# Fitting a minibinder to an SMI1/KNR4 family protein

A tryptophan sits on a loop of our target, an SMI1/KNR4 family protein, offering a broad ring for a binder to close around. Nearby lie acidic side chains, a second tryptophan and a helical patch bearing a phenylalanine. We approached this site with an 88-residue minibinder. All the structures and binding effects you will meet here were computed, not measured.

The target sequence: MSTAEHLAAIDLLRSREFPAEHGRSPCGVGGPGYHIAELLTSGDFWEDDGTQWEATSVQYDAERDGLTVLLTERWGAPQIFSLASAFERAQGDVYDDGGEAGDDGEAGAAEEIPEPWGSLSSSVPDLHLWRVDGRWIALGVSQWDKELPFQLLAVVTEIDPP

The starting binder: MRRSSRKVPELLQRLQRLIREFKREARKSSDPESVSKEFKEKFREMFREFRDLWFDMTFEERLAFRALFREAYEFMKEARARRARRRQ

Co-folded model of the target and the binder:
């Protein structure tokens, strides 16, 4: 898929109503207040010795950056927004006080991070993020774990980043 | 939440069973590489199902799936490494 086709996919997401329910769509996933387009998906790395992973990682970063250059012409420079804090808050502490059962154990309670950010925080370390016409638009490279595919994602959402 | 689907716990159980079956077949086989090749495609199919349902998962469920996929991967990788050492 070409860069022009990726830009057209982003424009289509911006024009669509948000679904009433979370679910898969032809181009990715969506739900109340958000769309996610899966612009590219790589092969997996089950048998990789590290060389395919490295090459694919570089390729996906370059694809994201190429789109960001063009979108910067439209919307200005993005914020580089880390999802690391959201991931940590969603995880919570396993155990933190050295105390007994029945003590104030709420000091590590996991925070509920709203979608799409909760799901994105599990696989996308950071995003190129814009505020455009009252909505958030983001680009990111996802990978759930080292043996699983990379994806180039575009996000359109009215839901504020965490 | 009513939208939470029984499909997610069922998929998790299927993946756990698949991993146990994989380990059992690989350990007793005279050709564990052939077993790995067969099960690799089954894990790819499970990943596609996981991807279709991730929007219905809790944070903990997503981590559980990631850990299980990694467990299968590490077992395959260890099996390959043991075979390579034996050939030396």
């Amino acid at each position: 898929m070409s860069t022009a086709e990726h830009l057209a996919a982003i424009d289509l997401l911006r024009s669509r109503e948000f679904p009433a329910e979370h679910g898969r769509s032809p181009c990715g996933v969506g739900g109340p207040g958000y769309h996610i387009a899966e612009l590219l998906t790589s092969g997996d790395f089950w048998e990789d010795d590290g060389t395919q992973w490295e090459a694919t990682s570089v390729q996906y970063d370059a694809e994201r950056d190429g789109l960001t250059v063009l979108l910067t012409e439209r919307w200005g420079a993005p914020q580089i927004f880390s999802l690391a804090s959201a991931f940590e808050r969603a995880q919570g502490d396993v155990y933190d006080d050295g105390g007994e059962a029945g003590d104030d154990g709420e000091a590590g309670a996991a925070e509920e991070i709203p979608e799409p950010w909760g799901s994105l925080s599990s696989s996308v370390p950071d995003l190129h993020l814009w505020r455009v016409d009252g909505r958030w638009i983001a680009l990111g490279v996802s990978q759930w774990d080292k043996e699983l595919p990379f994806q180039l994602l575009a996000v359109v959402t009215e839901i504020d980043p965490p | 939440m009513r939208r939470s689907s029984r499909k997610v716990p069922e998929l998790l159980q299927r993946l756990q069973r698949l991993i146990r079956e994989f380990k059992r077949e690989a350990r007793k086989s005279s050709d564990p590489e052939s077993v790995s090749k067969e099960f690799k495609e089954k894990f790819r199919e499970m990943f596609r199902e996981f991807r279709d349902l991730w929007f219905d998962m809790t944070f903990e469920e997503r981590l559980a799936f990631r850990a299980l996929f990694r467990e299968a991967y590490e077992f395959m990788k260890e099996a390959r490494a043991r075979r390579a050492r034996r050939r030396q």

The binder's second and third helices formed the interface. Its Lys40, Phe43, Phe69, Ala72, Tyr73 and Met76 surrounded that first tryptophan, the target's Trp46. Its Phe47, Phe50, Arg51, Trp54 and Arg66 met the second, the target's Trp144. A script chose the substitutions, all in the binder, and each mutant was compared with the best design so far, which we will call the parent.

## Arginine 44 to glutamate, phenylalanine 59 to lysine

Together, these substitutions scored far below the parent, and the mutant could not be placed reliably on the target. Arg44 had formed a salt bridge with the target's Asp44, while Phe59 had rested against its Phe87, Ala90 and Gln91. Glutamate would face a like charge, and lysine would bring charge to a largely nonpolar patch. Either could have been responsible.

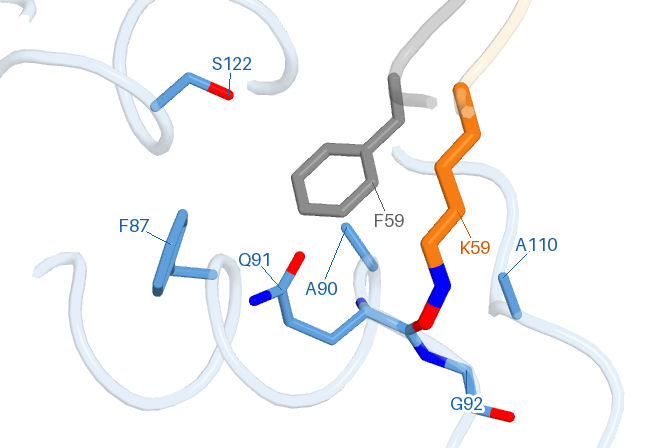
Phenylalanine 59 to lysine near target Phe87, Ala90 and Gln91, with the old side chain gray, the new one orange and target residues blue. In every panel, a dashed line is a polar contact in that particular model; the text goes by what most predictions agree on, which may be fewer bonds.

## Arginine 66 to tyrosine, glutamate 74 to lysine

Predicted affinity was far lower for this pair, and the binding pose was uncertain. Arg66 had hydrogen-bonded to the backbone of target Ser122 and lain against Trp144 and Asp145, an arrangement a rigid tyrosine might struggle to copy. Glu74 had no lasting target contact, which makes position 66 the likelier cause, though neither was changed alone.

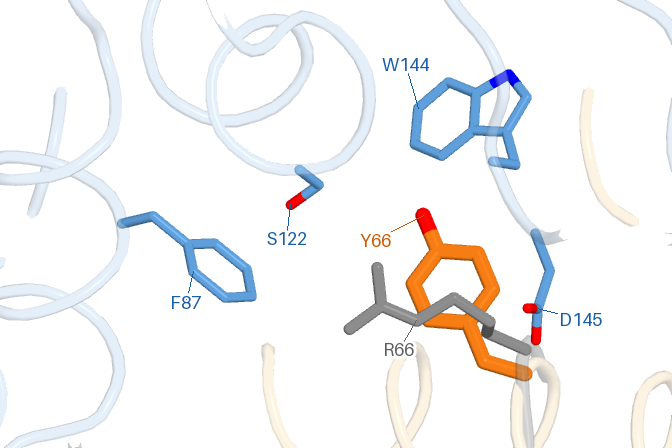
Arginine 66 to tyrosine beside target Ser122, Trp144 and Asp145.

## Phenylalanine 59 to histidine, tyrosine 73 to arginine

This mutant ranked far worse, with no dependable model of the complex. Histidine kept a ring at position 59, but a smaller, more polar one, perhaps ill-suited to the target's Phe87 patch. Arginine meanwhile replaced a ring that had covered target Trp46 and Glu147, so two packing sites changed at once.

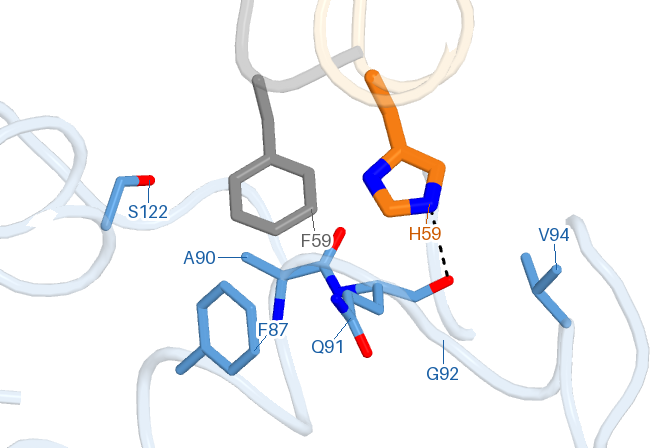
Phenylalanine 59 to histidine near target Phe87, Ala90 and Gln91.

## Phenylalanine 47 to tyrosine

Adding this one hydroxyl raised predicted affinity, and the mutant became the parent. Phe47 had touched target Trp144, Leu148 and Pro149, whereas tyrosine touched only Leu148. The binder's Trp54 gained a hydrogen bond to target Ser119, but its Asp52 lost a salt bridge to target Arg24. These mixed changes do not readily explain the gain.

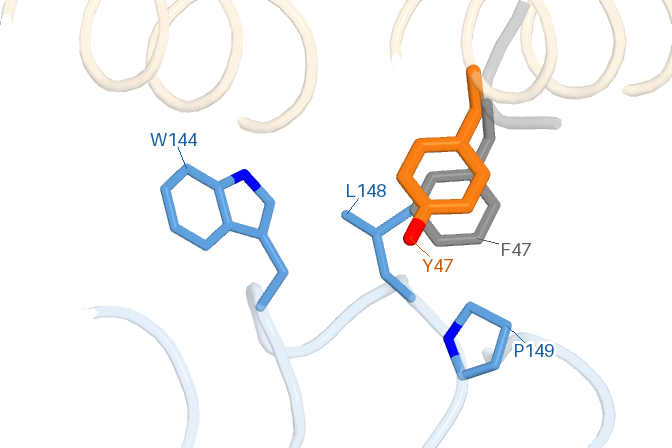
Phenylalanine 47 to tyrosine beside target Trp144, Leu148 and Pro149.

## Phenylalanine 50 to glutamate

With glutamate at position 50, the design was expected to be a far weaker binder, and its placement became doubtful. Phe50 had packed against target Trp144. A carboxylate there would probably have to shed water without finding a charged partner, a costly exchange for a nonpolar contact.

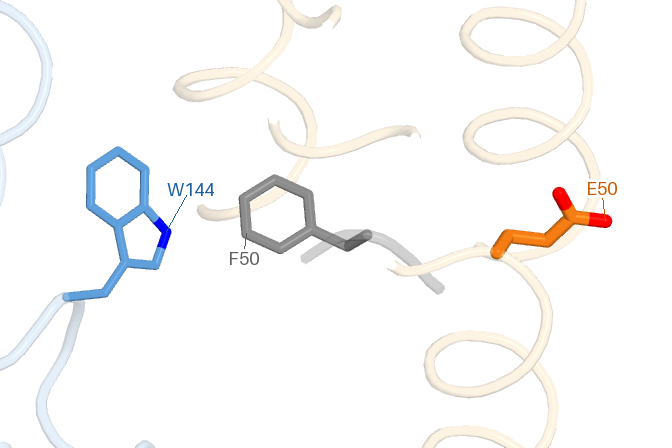
Phenylalanine 50 to glutamate near target Trp144, with the mutant laid onto the parent's pose.

## Arginine 51 to leucine

The leucine mutant scored below the parent. Arg51 had sat close to the target's positively charged Arg24, but in this parent it also formed a salt bridge with target Glu38. Leucine gave up that bridge and only grazed target Arg24 and Gln151. Relieving the repulsion apparently did not repay the loss.

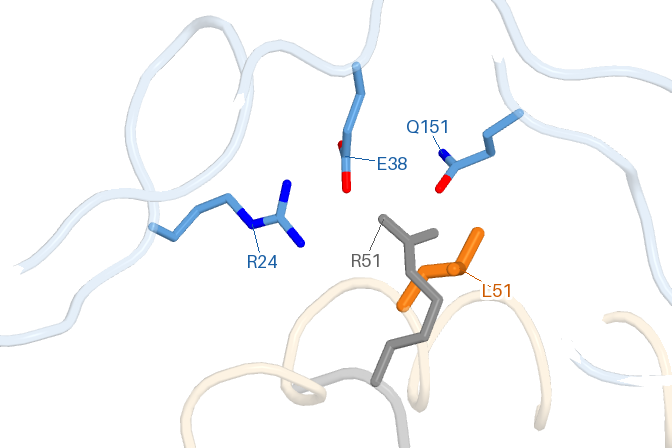
Arginine 51 to leucine among target Arg24, Glu38 and Gln151.

## Aspartate 52 to serine, phenylalanine 55 to histidine

These two substitutions left predicted affinity far lower and the pose unresolved. Asp52 had only brushed target Arg24, while Phe55 had packed against target His22, Gly23 and Val29. A more polar ring may have suited that surface poorly, although the lost negative charge could also have mattered.

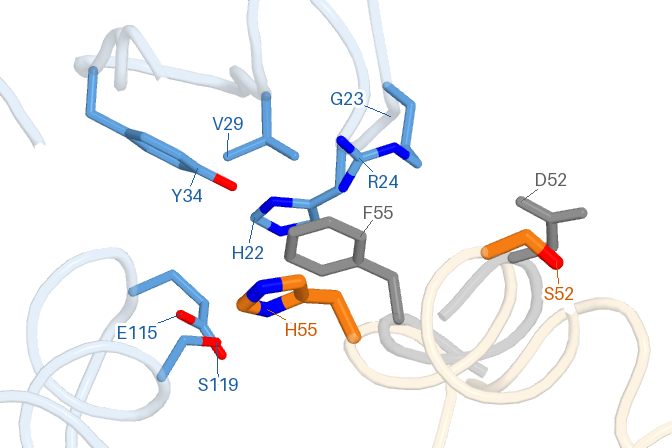
Phenylalanine 55 to histidine and aspartate 52 to serine, laid onto the parent's pose near target His22, Gly23, Arg24 and Val29.

## Phenylalanine 43 to methionine, phenylalanine 55 to methionine

The double methionine mutant ranked better, and both substitutions were carried forward. Met43 kept the contact with target Trp46. Met55 held on to target Val29 and exchanged His22 and Gly23 for Tyr34, Glu115 and Ser119, while the binder's Asp52 recovered its salt bridge to target Arg24. A flexible nonpolar chain may follow this surface better than a ring does, but we cannot divide the credit.

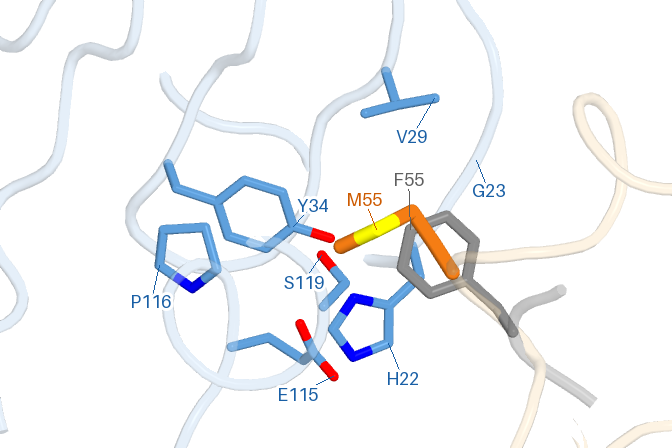
Phenylalanine 55 to methionine among target His22, Val29, Tyr34, Glu115 and Ser119.

## Arginine 51 to tryptophan, aspartate 56 to glutamine

Here the mutant scored far below its parent. Trp51 hydrogen-bonded to target Glu38 and packed on Gln151, but lacked arginine's charge and its backbone hydrogen bond with target Arg24. Gln56 lost aspartate's faint touch on target His22. A bulky, neutral ring may fit this charged spot badly, though the contacts hardly account for so large a drop.

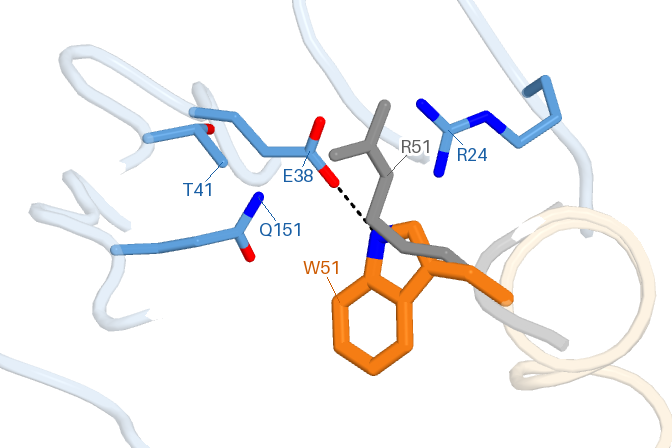
Arginine 51 to tryptophan near target Arg24, Glu38 and Gln151.

## Arginine 62 to lysine, phenylalanine 69 to glutamine

A far weaker binder was predicted from this combination. Lys62 hydrogen-bonded to target Ser119, but lost arginine's salt bridge to Glu115 and its packing on Trp144. Gln69 still touched target Leu148 but no longer Trp46. Both tryptophans thus lost cover, and keeping the positive charge at position 62 did not preserve its contacts.

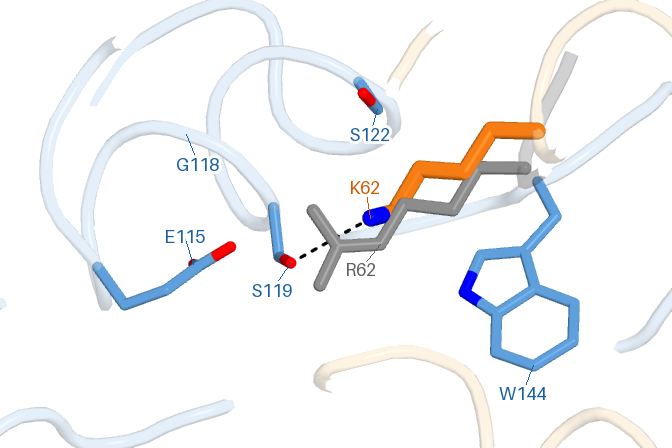
Arginine 62 to lysine near target Glu115, Ser119 and Trp144.

## Phenylalanine 50 to methionine, tryptophan 54 to alanine

Predicted affinity was higher with these two rings removed, giving us a new parent. Met50 and Ala54 both still touched target Trp144. The binder's Met55 left target Val29 and reached His22 and Pro116, and its Arg62 gained a hydrogen bond to the backbone of target Gly118. Less bulk may have let the helices settle more comfortably. Unlike the earlier glutamate, methionine kept position 50 nonpolar.

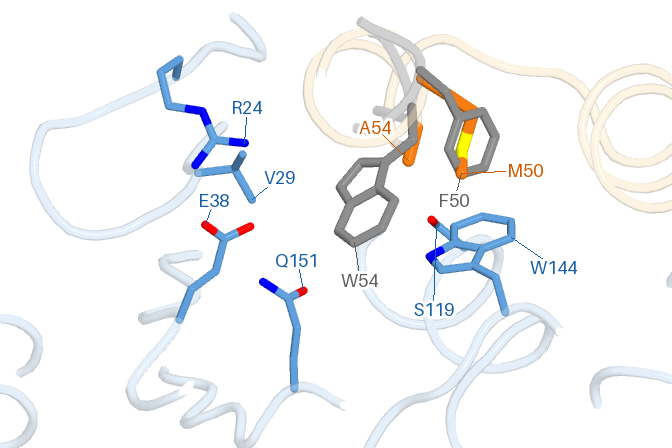
Tryptophan 54 to alanine and phenylalanine 50 to methionine near target Val29, Ser119 and Trp144.

## Methionine 55 to arginine, tyrosine 73 to isoleucine

This pairing ranked far worse. Arg55 hydrogen-bonded to target Ser119 but lost methionine's packing on Tyr34 and Pro116. Ile73 retained tyrosine's partners, target Trp46 and Glu147, yet the binder's Lys40 and Phe69 no longer packed on Trp46. Nonpolar contact thinned in both regions, which may explain the result.

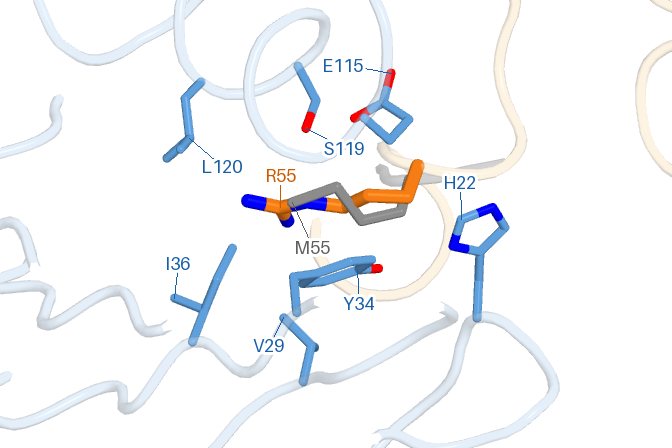
Methionine 55 to arginine near target His22, Tyr34, Glu115 and Ser119.

## Tyrosine 47 to tryptophan, methionine 57 to glutamate

The resulting design scored below the parent. Trp47 added target Thr41 and Trp144 to tyrosine's contacts with Leu148 and Pro149, and Glu57, in a binder loop previously out of steady contact, skimmed target Ser119. But the binder's Ala54 left target Trp144, and its Arg62 lost the bridge to target Glu115. The larger ring may have gained contacts by displacing its neighbors.

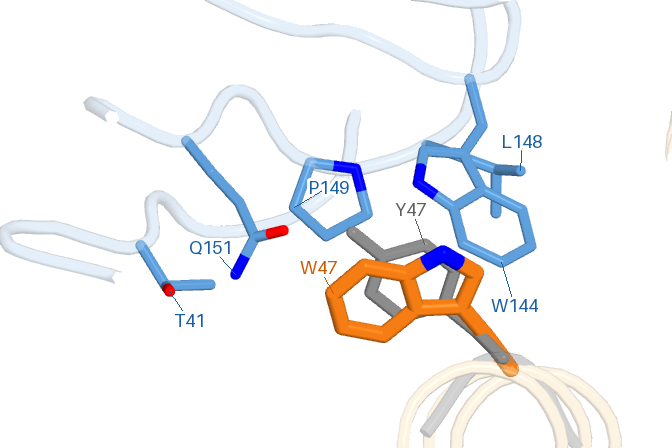
Tyrosine 47 to tryptophan beside target Thr41, Trp144, Leu148 and Pro149.

## Tyrosine 73 to arginine

On its own, arginine at position 73 lowered predicted affinity. Like tyrosine, it packed on target Trp46 and Glu147, and it added a salt bridge to Glu147. However, the binder's Arg70 lost both its salt bridge and its backbone hydrogen bond with that same glutamate. The newcomer seems to have taken a partner that was already well served.

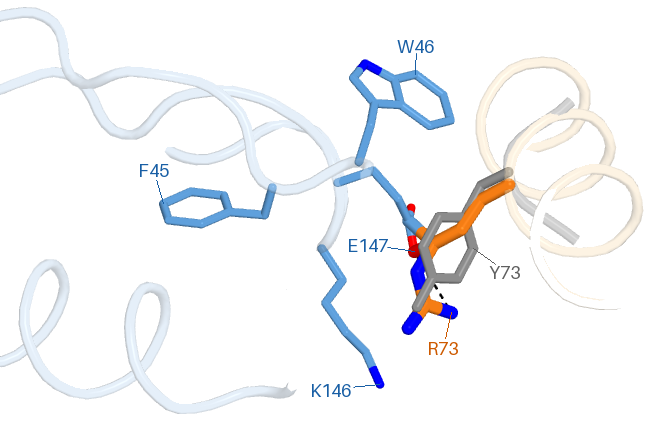
Tyrosine 73 to arginine beside target Trp46 and Glu147.

## Arginine 51 to glutamine, tyrosine 73 to arginine

Combining that arginine with glutamine at position 51 also ranked worse than the parent. Gln51 lost the bridge to target Glu38 and made only glancing contact with Arg24 and Gln151. Arg73 left target Trp46 and paired with Asp145, while the binder's Arg70 lost its own bridge to Asp145 and its backbone hydrogen bond with Glu147. Again, the arginines appeared to compete.

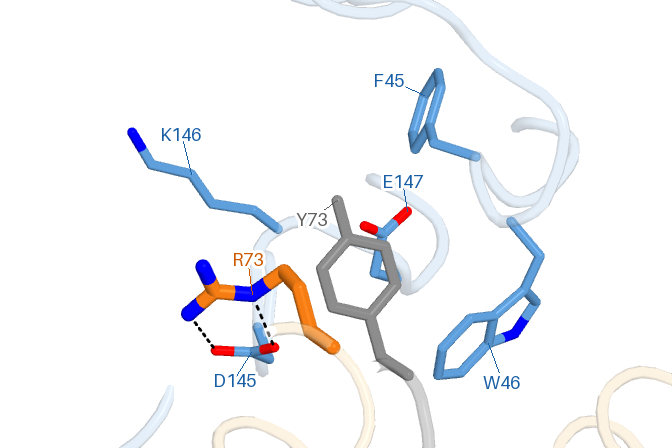
Tyrosine 73 to arginine near target Trp46, Asp145, Lys146 and Glu147.

## Methionine 55 to leucine, arginine 66 to lysine

Predicted affinity was essentially unchanged by these substitutions, so the parent stayed. Leu55 covered much the same target surface as methionine, trading His22 for Val29. Lys66 kept arginine's hydrogen bond to the backbone of target Ser122 and its packing on Trp144. Each replacement seems to have supplied the chemistry its position needed.

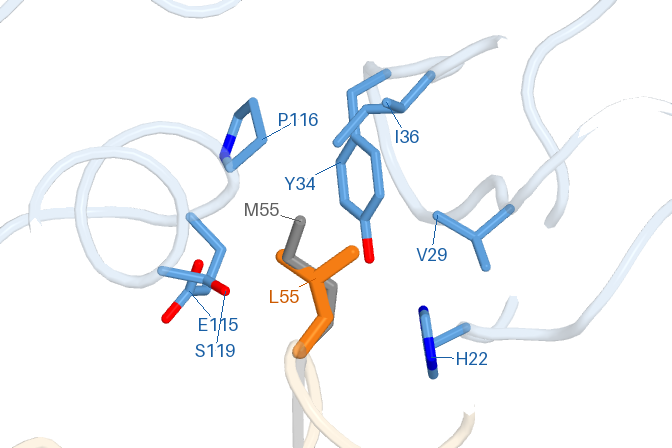
Methionine 55 to leucine among target Val29, Tyr34, Glu115, Pro116 and Ser119.

## Arginine 2 to methionine

The Met2 mutant scored about level with the parent and was not kept. Arg2, near the binder's tip, had made only marginal contact with target Glu112, and methionine found no lasting partner. There was probably little to lose.

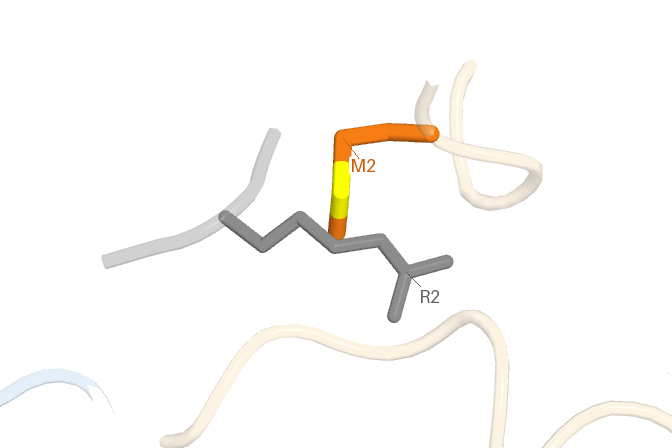
Arginine 2 to methionine, with the parent laid onto the new pose and no target residue close enough to draw.

## Arginine 62 to serine, leucine 63 to phenylalanine

This mutant was expected to bind far more weakly. Ser62 kept a hydrogen bond to target Ser122, but lost arginine's bridge to Glu115, its hydrogen bond to the Gly118 backbone and its packing on Ser119 and Trp144. Phe63, though larger than leucine, lost contact with target Phe87. Either loss could have contributed.

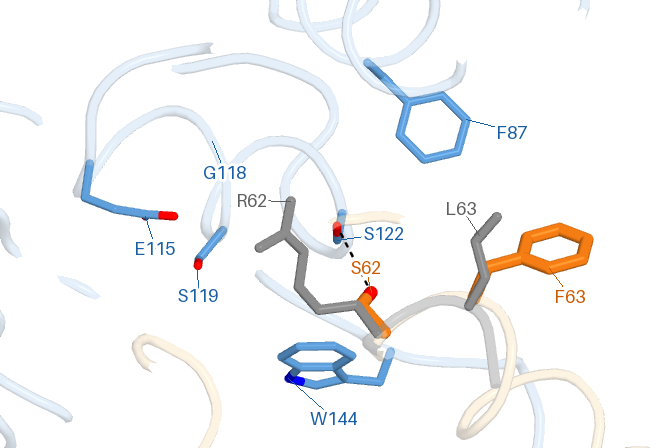
Arginine 62 to serine and leucine 63 to phenylalanine near target Phe87, Glu115, Ser122 and Trp144.

## What the predictions favor

The best design carried Met43, Tyr47, Met50, Ala54 and Met55, all in the second helix. It ranked far better than the starting binder, with a confidently predicted interface.

Its sequence: MRRSSRKVPELLQRLQRLIREFKREARKSSDPESVSKEFKEKMREMYREMRDLAMDMTFEERLAFRALFREAYEFMKEARARRARRRQ

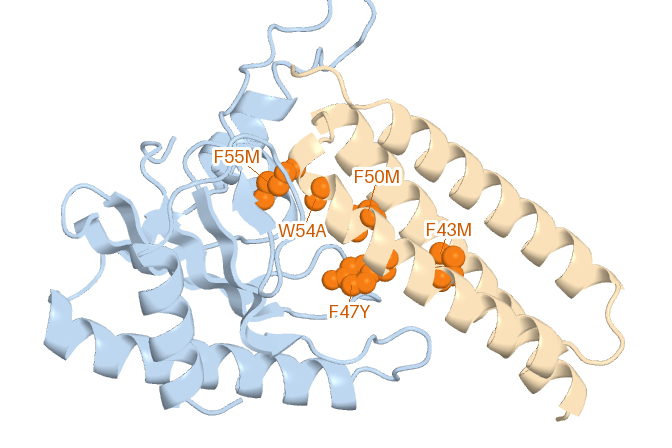
The final complex, with the target pale blue, the binder pale orange and side chains that differ from the start as orange spheres.

The predictions favored nonpolar cover for both target tryptophans. The binder's Met43, Phe69, Ala72, Tyr73 and Met76 enclosed target Trp46, while its Met50 and Ala54 met target Trp144, where large rings proved unnecessary. Tyrosine suited binder position 47, against target Leu148 and Pro149, and methionine or leucine suited position 55, against target Tyr34 and Pro116. The binder's Phe59 and Leu63 covered the target's Phe87 patch, and no mutant altering either did well, though each carried a second substitution.

Around this packing, the models favored long, positive side chains. The binder's Lys40, Arg44, Arg51 and Arg62 paired with target Glu47, Asp44, Glu38 and Glu115, respectively, and its Arg70 with Asp145 and Glu147. Arginine or lysine served at binder position 66, reaching the backbone of target Ser122.

The clearest things to avoid, each shown by a single substitution, were glutamate at binder position 50, leucine in place of Arg51, and an arginine at position 73 competing with Arg70. Paired substitutions also cautioned against polar residues at positions 55, 59 and 69, extra bulk at 47, and shortening Arg62. On this target, the predictions favored nonpolar side chains of the right size, with each surrounding charge able to reach its own partner.